Side-chain swaps in a minibinder against a DUF1579 protein

The target is a DUF1579 domain-containing protein from Gemmatimonadota.

Target sequence: MPLRTAITLLAVSATALSAQAPDPAALMRRSREALAPIQRIVGQWEGDARAWEGPGEPIAVRQHEDVVFGAAGTVIQIRGTGRNPQSRAIVFEAAATIWFDPQANRVRMRTHRDGNSVEPEIEIRPDTIVWGFPVPGGRVRYVIALTDSTWHEVGHYERSGARPIQTIEMHLRRTAPPR

Starting binder: MKKELKEILEKAREALRNNDDDKLEKAFEAFEELLEESEDDDLDDEDEYYIIGFIERDFYRIMKFYEEKE

Modelled complex:
Amino acid sequence: MPLRTAITLLAVSATALSAQAPDPAALMRRSREALAPIQRIVGQWEGDARAWEGPGEPIAVRQHEDVVFGAAGTVIQIRGTGRNPQSRAIVFEAAATIWFDPQANRVRMRTHRDGNSVEPEIEIRPDTIVWGFPVPGGRVRYVIALTDSTWHEVGHYERSGARPIQTIEMHLRRTAPPR
Amino acid sequence: MKKELKEILEKAREALRNNDDDKLEKAFEAFEELLEESEDDDLDDEDEYYIIGFIERDFYRIMKFYEEKE
Repeated sequence: MPLRTAITLLAVSATALSAQAPDPAALMRRSREALAPIQRIVGQWEGDARAWEGPGEPIAVRQHEDVVFGAAGTVIQIRGTGRNPQSRAIVFEAAATIWFDPQANRVRMRTHRDGNSVEPEIEIRPDTIVWGFPVPGGRVRYVIALTDSTWHEVGHYERSGARPIQTIEMHLRRTAPPR
Repeated sequence: MKKELKEILEKAREALRNNDDDKLEKAFEAFEELLEESEDDDLDDEDEYYIIGFIERDFYRIMKFYEEKE
């Protein structure tokens, strides 16, 4: 094969590689499009939650969620606080990010609480987030359902061959529009 | 079942406090074996809520343990 033919093939390959080079605007558009199905989560929310931390009555929590777009709309940032409804003392605080990973071609989530940082599993559907993680004996699974004014979330402990057990339920209402 | 379950989960909580991953893994293996040996109806409601109470109190540390095994 002559050297000129080899050089021509390399030039065509270099042109093809240059045409496939990452385009920052296209990557940003892909990220925004991947998050668009759940964009209603952005805004401020407040309402009542219940958590089952043992036998007996569930623990009541007053929940607040502050959700914004960050990084030019390519990341959803979540800040949550739970308060005792009577004393108003903060009983937990957590933060999370949700983003699109172009290499894995999927949405991912990272959560932070009490100095720990972990990545649960996440699946996006229109106005719905399904997220969760493995635990001893099974998994916990949370489903968030959104409307323009409501955030309903239910969590379950799931074991193969057993009935699911509800771990949490929250009913939040929007208190401020998306930013 | 309740006594055995509580003993296993107490060992798991001790391992979490001490950051002892080897003991934590052993406790979780014993817990999973207990559940595999149990039929669906062997755990009553109190047992199941004891399990989810353990999970909810140490949620992020449990999630981190399983993340690191992957």

All structures and binding effects here come from computation, and none has been measured.

The binder's I52 rests on target W52, Y157, I165 and T167, while its Y60 hydrogen-bonds to target T111 and lies along H112, R113, N116 and V118. What is the predicted effect of I52Q+Y60H on binding? Negative. The design has no reliable pose to inspect. Placing polar glutamine in a largely hydrophobic patch may be costly, though the histidine could contribute.

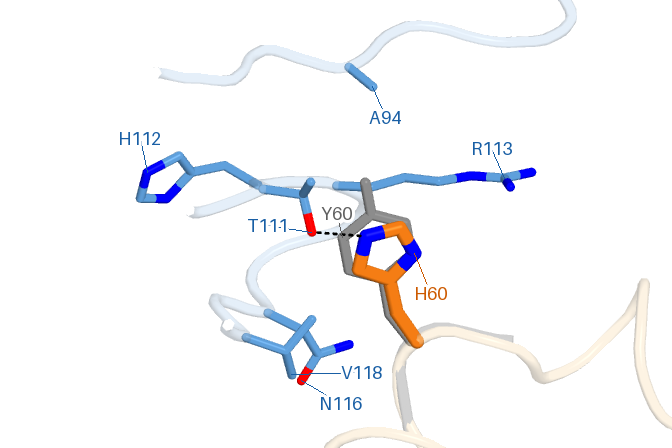
Y60H near target T111, H112, R113 and V118, with old side chains gray, new ones orange and target residues blue. These views use one predicted model apiece and draw its polar contacts as dashes; only those that persist from model to model count as bonds in the text.

Binder E56 grazes target W52, Y142, T167 and I168, and binder I62 sits against target V135. Does predicted binding survive E56L+I62W intact? No, it weakens sharply, and the placement becomes uncertain. Tryptophan may fit poorly beside V135, or leucine may be a poor match for polar groups nearby.

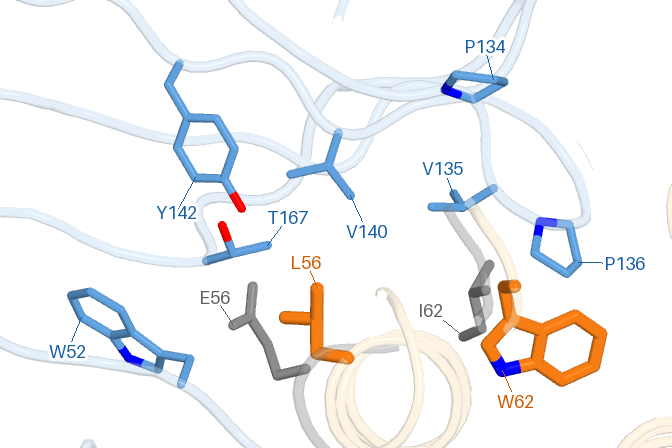
E56L+I62W with target W52, V135, Y142 and T167.

Binder F31 leans on target P136, and D40, in a binder loop, brushes target G161 and A162. Is F31Y+D40E predicted to bind worse than the incumbent, still the starting design? No, it is about equivalent, and the incumbent stays. Y31 keeps the proline contact and hydrogen-bonds to target Y157, while E40 remains peripheral. The added bond brings no evident net gain.

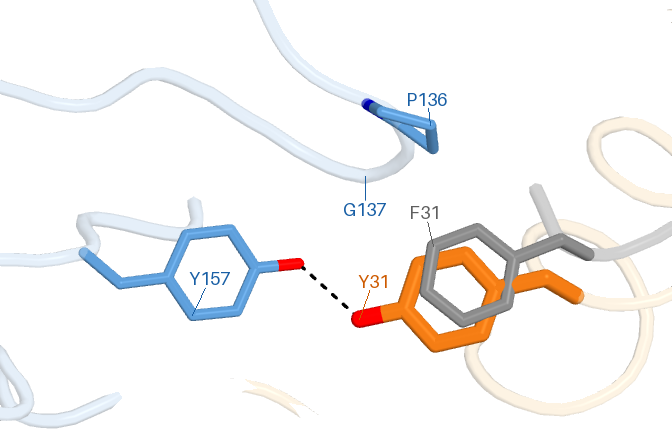
F31Y with target P136, G137 and Y157.

Binder E56 only skims the surface around target W52 and T167, as binder R57 does at target E53. How does E56N+R57Q change predicted affinity? It probably raises it, and this design becomes the incumbent. N56 hydrogen-bonds to the backbone of target W52 and T167, and Q57 to that of E53, against which it also packs. Neutral amides seem well suited to these exposed backbone groups, although their separate contributions are unknown.

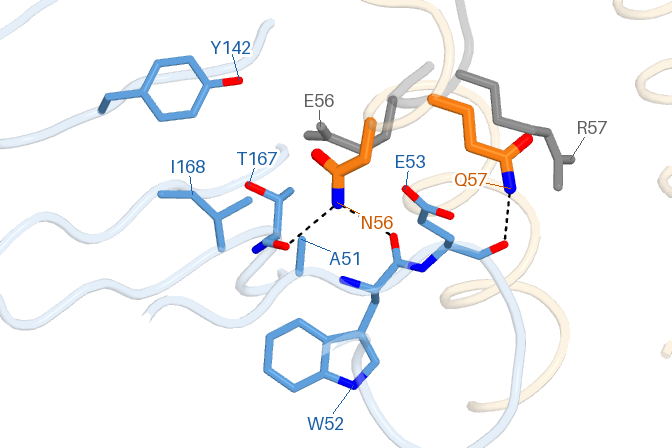
E56N+R57Q with target W52, E53 and T167.

Binder E46 lies against target P55, and binder K64 against target V118. What consequence does E46D+K64R have for modelled binding? Essentially none, so the incumbent stands. Both new residues make only glancing contact. The swaps preserve charge, and the snugger packing they give up apparently matters little.

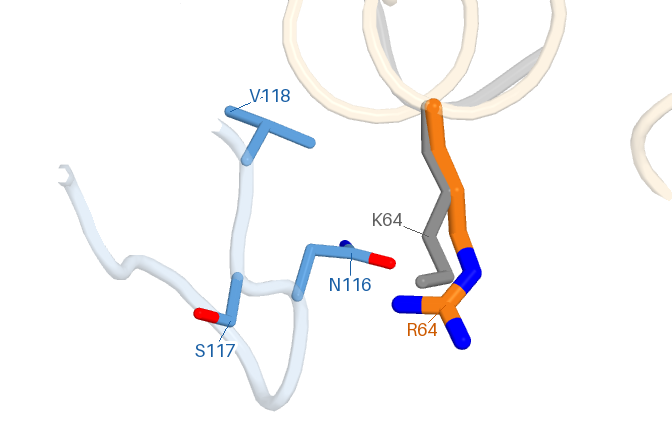
K64R with target N116, S117 and V118.

Binder G53 lightly meets target W52, E53 and G54, and binder I55 nestles among target V135, V140 and Y157. What is the computed effect of G53A+I55F? Negative, and both swaps are dropped. A53 now presses on target E53, and F55 adds target P136 to its neighbors. More contact need not mean a better fit: the extra bulk may hold the helix away from its best position.

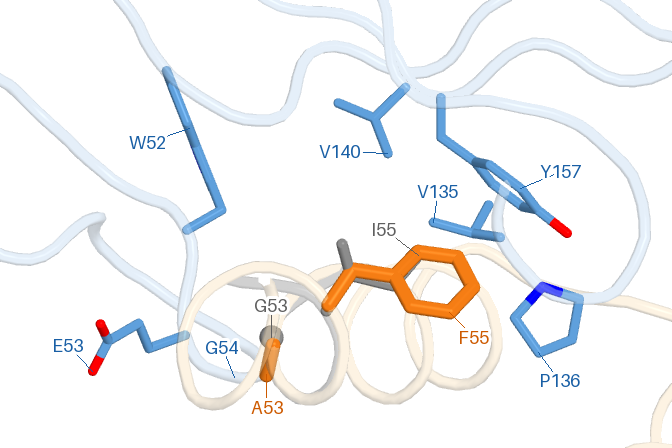
G53A+I55F with target E53, V135, V140 and Y157.

Binder F28 contacts target P136, and binder I62 contacts the adjacent V135. Does modelled binding come through F28H+I62P intact? No, it weakens greatly, leaving no dependable pose. Proline lacks the backbone NH that a helix needs, so it may distort the binder's third helix. Histidine also makes a more polar partner for P136.

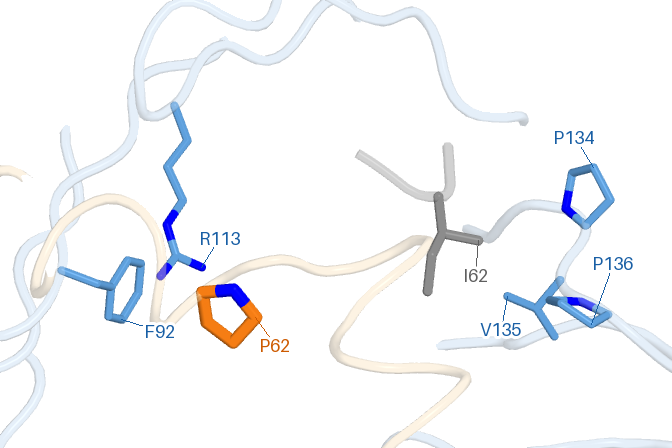
I62P, laid onto the earlier design's pose, near target P134, V135 and P136.

Binder E46 touches target P55, while binder E48 forms a salt bridge with target R163 and packs against I165. Is E46L+E48G a worse predicted binder than the incumbent? Yes, much worse. L46 still meets P55, but G48 loses the bridge and hardly reaches I165, and binder N56 loses its bond to target T167. Removing the side chain over I165 may loosen the helix, though E46L cannot be cleared.

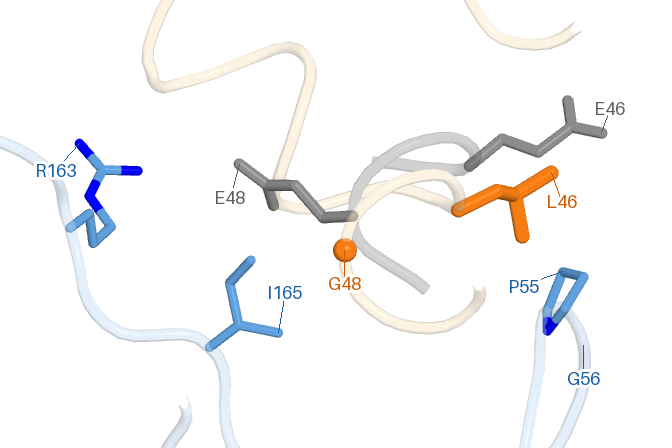
E46L+E48G with target P55, R163 and I165.

Binder E48 again offers its bridge to target R163 and its contact with I165, next to binder I52 on target W52, Y157, I165 and T167. How does E48L+I52V change expected affinity? It probably raises it, giving a new incumbent. L48 covers I165 without the bridge, and V52 retains Y157, I165 and T167. The salt bridge is therefore dispensable in this pairing, and hydrophobic packing around I165 looks more valuable.

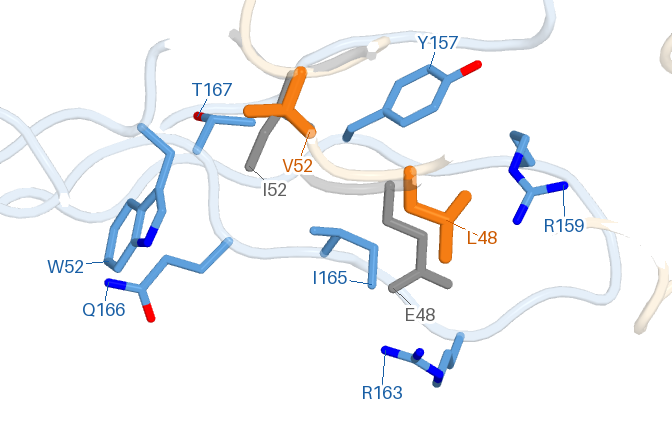
E48L+I52V with target Y157, R163, I165 and T167.

Binder D40 is only just in reach of target G161, and binder N56 bonds to the backbone of target W52 and T167. What does D40R+N56Y do to predicted binding? Binding becomes weaker. R40 gains a backbone bond to G161, and Y56 bonds to target Y142 and T167 but gives up W52. Binder I55 also loses target V140, suggesting that the large ring shifts the helix, although the arginine may share responsibility.

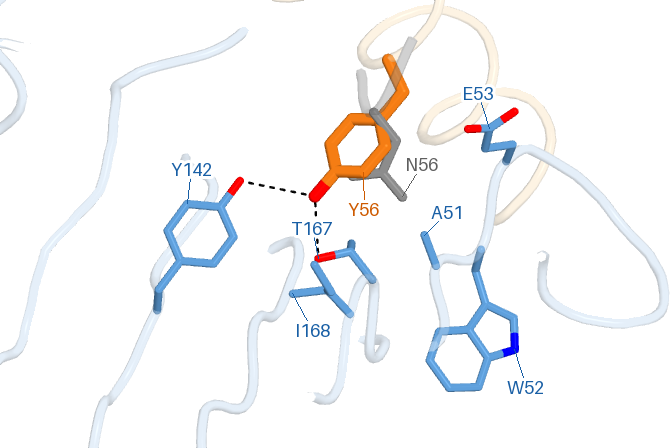
N56Y with target W52, Y142 and T167.

Binder F31 rests on target P136, and binder Y60 spreads over the target strands around T111, R113 and V118. What is the predicted effect of F31L+Y60G? Neutral, so the incumbent remains. L31 keeps P136, while G60 retains only faint contact with target N116 and V118. The tyrosine seems less important than its footprint implies, which shifts suspicion in the first design toward I52Q.

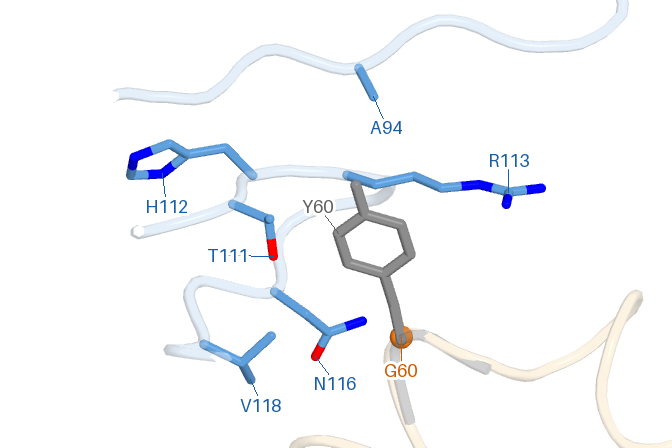
Y60G with target T111, H112, R113 and V118.

L43, in a binder loop, grazes target R159, and binder I55 fits against target V135, V140 and Y157. Does computed binding survive L43Q+I55L intact? No, it weakens. Q43 merely brushes target R163, and L55 no longer reaches V140. Together with the phenylalanine design, this suggests that the site prefers isoleucine's shape, though neither swap was tested alone.

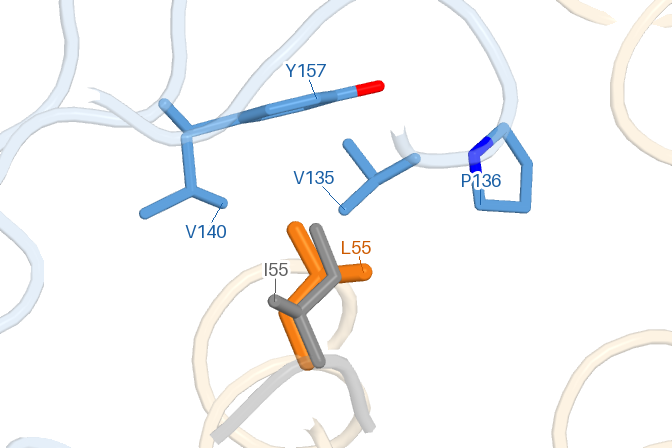
I55L with target V135, V140 and Y157.

Binder L35 makes slight contact with target P136, G137, Y157 and R159, and binder Y49 lies on target W52, P55 and I165. Is L35V+Y49G expected to bind worse than the incumbent? No, it is better, and it takes over. V35 settles against G137 and R159, while G49 scarcely meets target G54 and P55. Smaller side chains may let the helices seat more comfortably, but either swap could account for the gain.

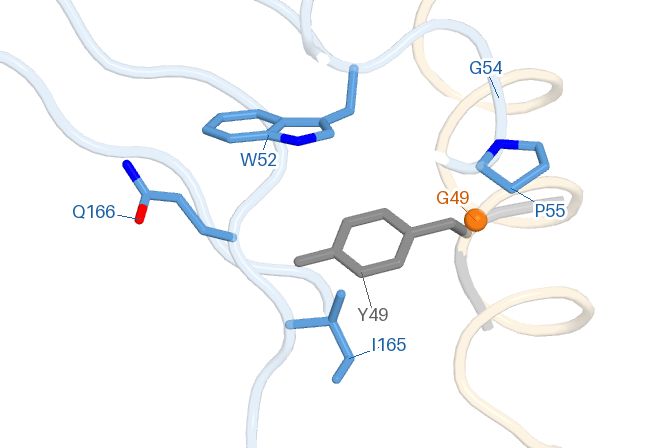
Y49G with target W52, G54, P55 and I165.

Binder E36 has no lasting target contact, whereas binder Y60 bonds to target T111 and packs along H112, R113 and V118. How does E36K+Y60M change modelled affinity? It probably leaves it unchanged, and the incumbent is kept. K36 is likewise out of contact, and M60 covers much the same surface without the hydrogen bond. Position 60 again looks tolerant.

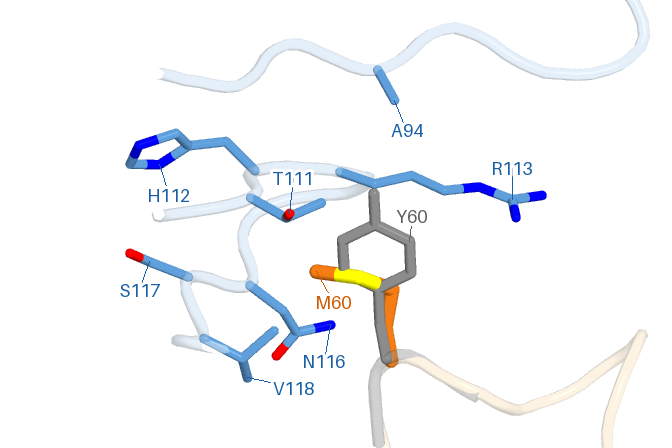
Y60M with target T111, H112, R113 and V118.

Binder Y66 lies across target P134, V135 and P136, and binder E67 makes a salt bridge to target R110 and a backbone bond to E119. What follows from Y66L+E67F for predicted binding? Binding becomes far weaker. L66 loses P134, F67 trades both polar links for packing on target F133 and P134, and binder I62 slips off V135. This end of the helix may depend on the aromatic ring, the acid or both.

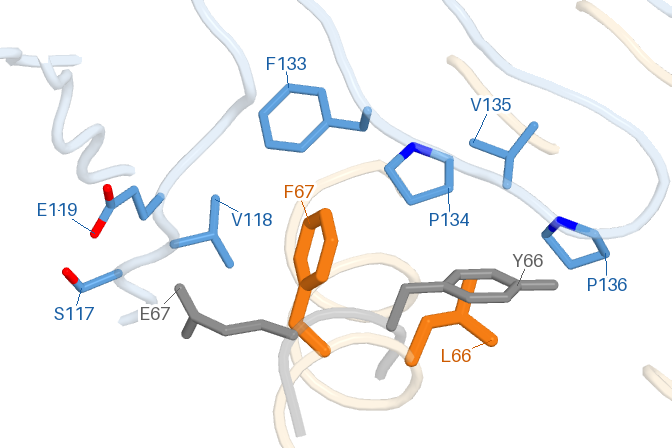
Y66L+E67F with target E119, F133, P134, V135 and P136.

Binder Y50 meets target P55, and binder I51 meets target Y157. What is the computed effect of Y50F+I51L? Strongly negative. Both new residues keep the same partners, and binder D40 even gains a salt bridge to target R159. The contacts do not explain this loss.

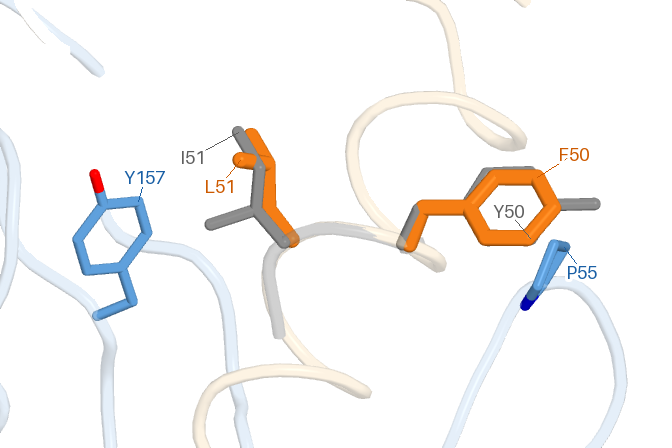
Y50F+I51L with target P55 and Y157.

Binder E32 packs against target P136, and binder I62 against target V135. Is predicted binding still intact after E32V+I62V? No, it weakens markedly. Both valines keep those partners, though binder F59 loses target F92, so the cause is unclear. Every design that replaces I62 fares far worse, hinting at a strict shape requirement, but each carries a second swap.

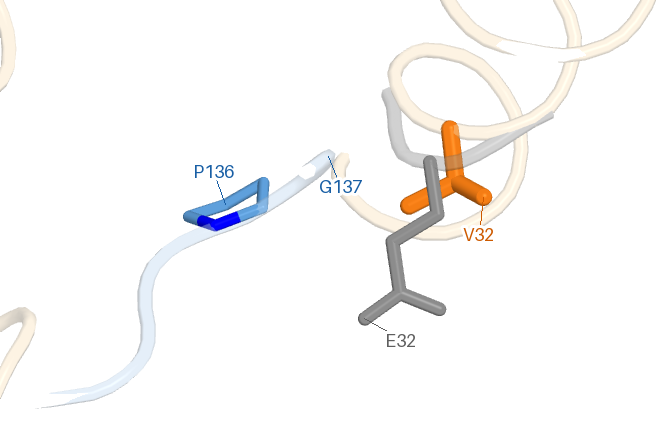
E32V with target P136 and G137.

Binder F59 touches target F92 and F133, and binder M63 sits among target V118, P120 and F133. Is F59L+M63F a poorer predicted binder than the incumbent? Yes, it is worse. L59 loses F92, F63 spreads onto target E119 and P134, and binder E67 loses its bridge to target R110. A rigid ring replacing flexible methionine may displace the helix end, while leucine may underfill the aromatic site.

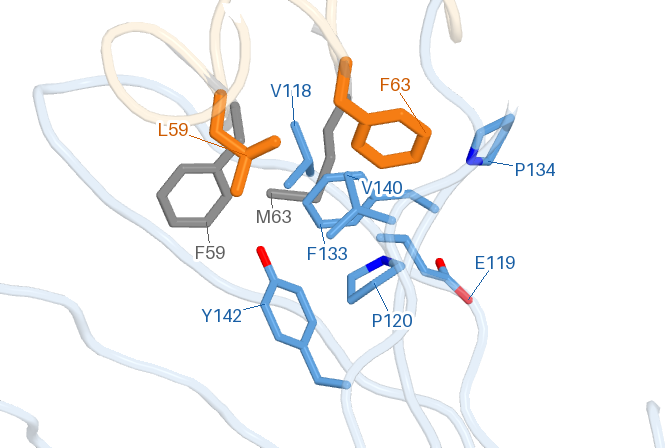
F59L+M63F with target V118, P120, F133 and P134.

The best design carries L35V+E48L+Y49G+I52V+E56N+R57Q. It is predicted to bind far better than the start, with a confidently modelled interface.

Final binder: MKKELKEILEKAREALRNNDDDKLEKAFEAFEELVEESEDDDLDDEDLGYIVGFINQDFYRIMKFYEEKE

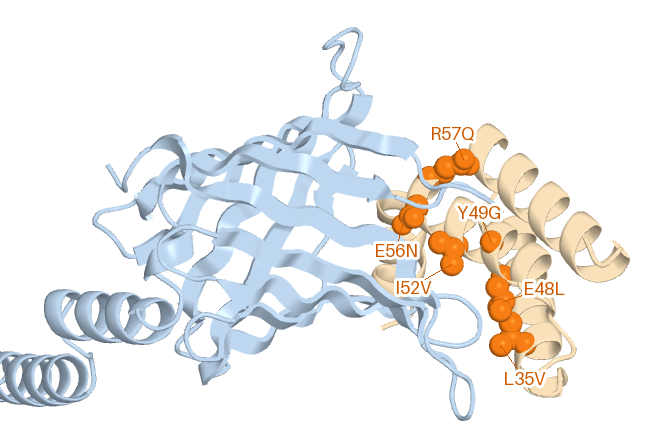
The whole final complex, with the target pale blue, the binder pale orange and side chains that differ from the start as orange spheres.

The predictions favor a binder whose third helix lays well-fitted hydrophobic side chains along the target, with the caveat that all the evidence comes from paired swaps. Binder L48 and V52 cover target I165 and its surroundings, I51 and I55 meet target Y157, F59 and M63 meet target F133, and I62 and Y66 hold the target loop at V135. Neutral amides are favored at binder positions 56 and 57, near the backbone of target W52, E53 and T167, as is an acid at 67 facing target R110. Small residues at binder positions 35 and 49 do well together, while 31 and 60 accept varied side chains.

The same predictions argue against a polar residue at binder position 52, glycine at 48, large rings at 55, 56 or 63, and replacing I62, especially with proline. Even the conservative-looking Y50F+I51L is best avoided, and an extra hydrogen bond or salt bridge is no assurance of better predicted binding.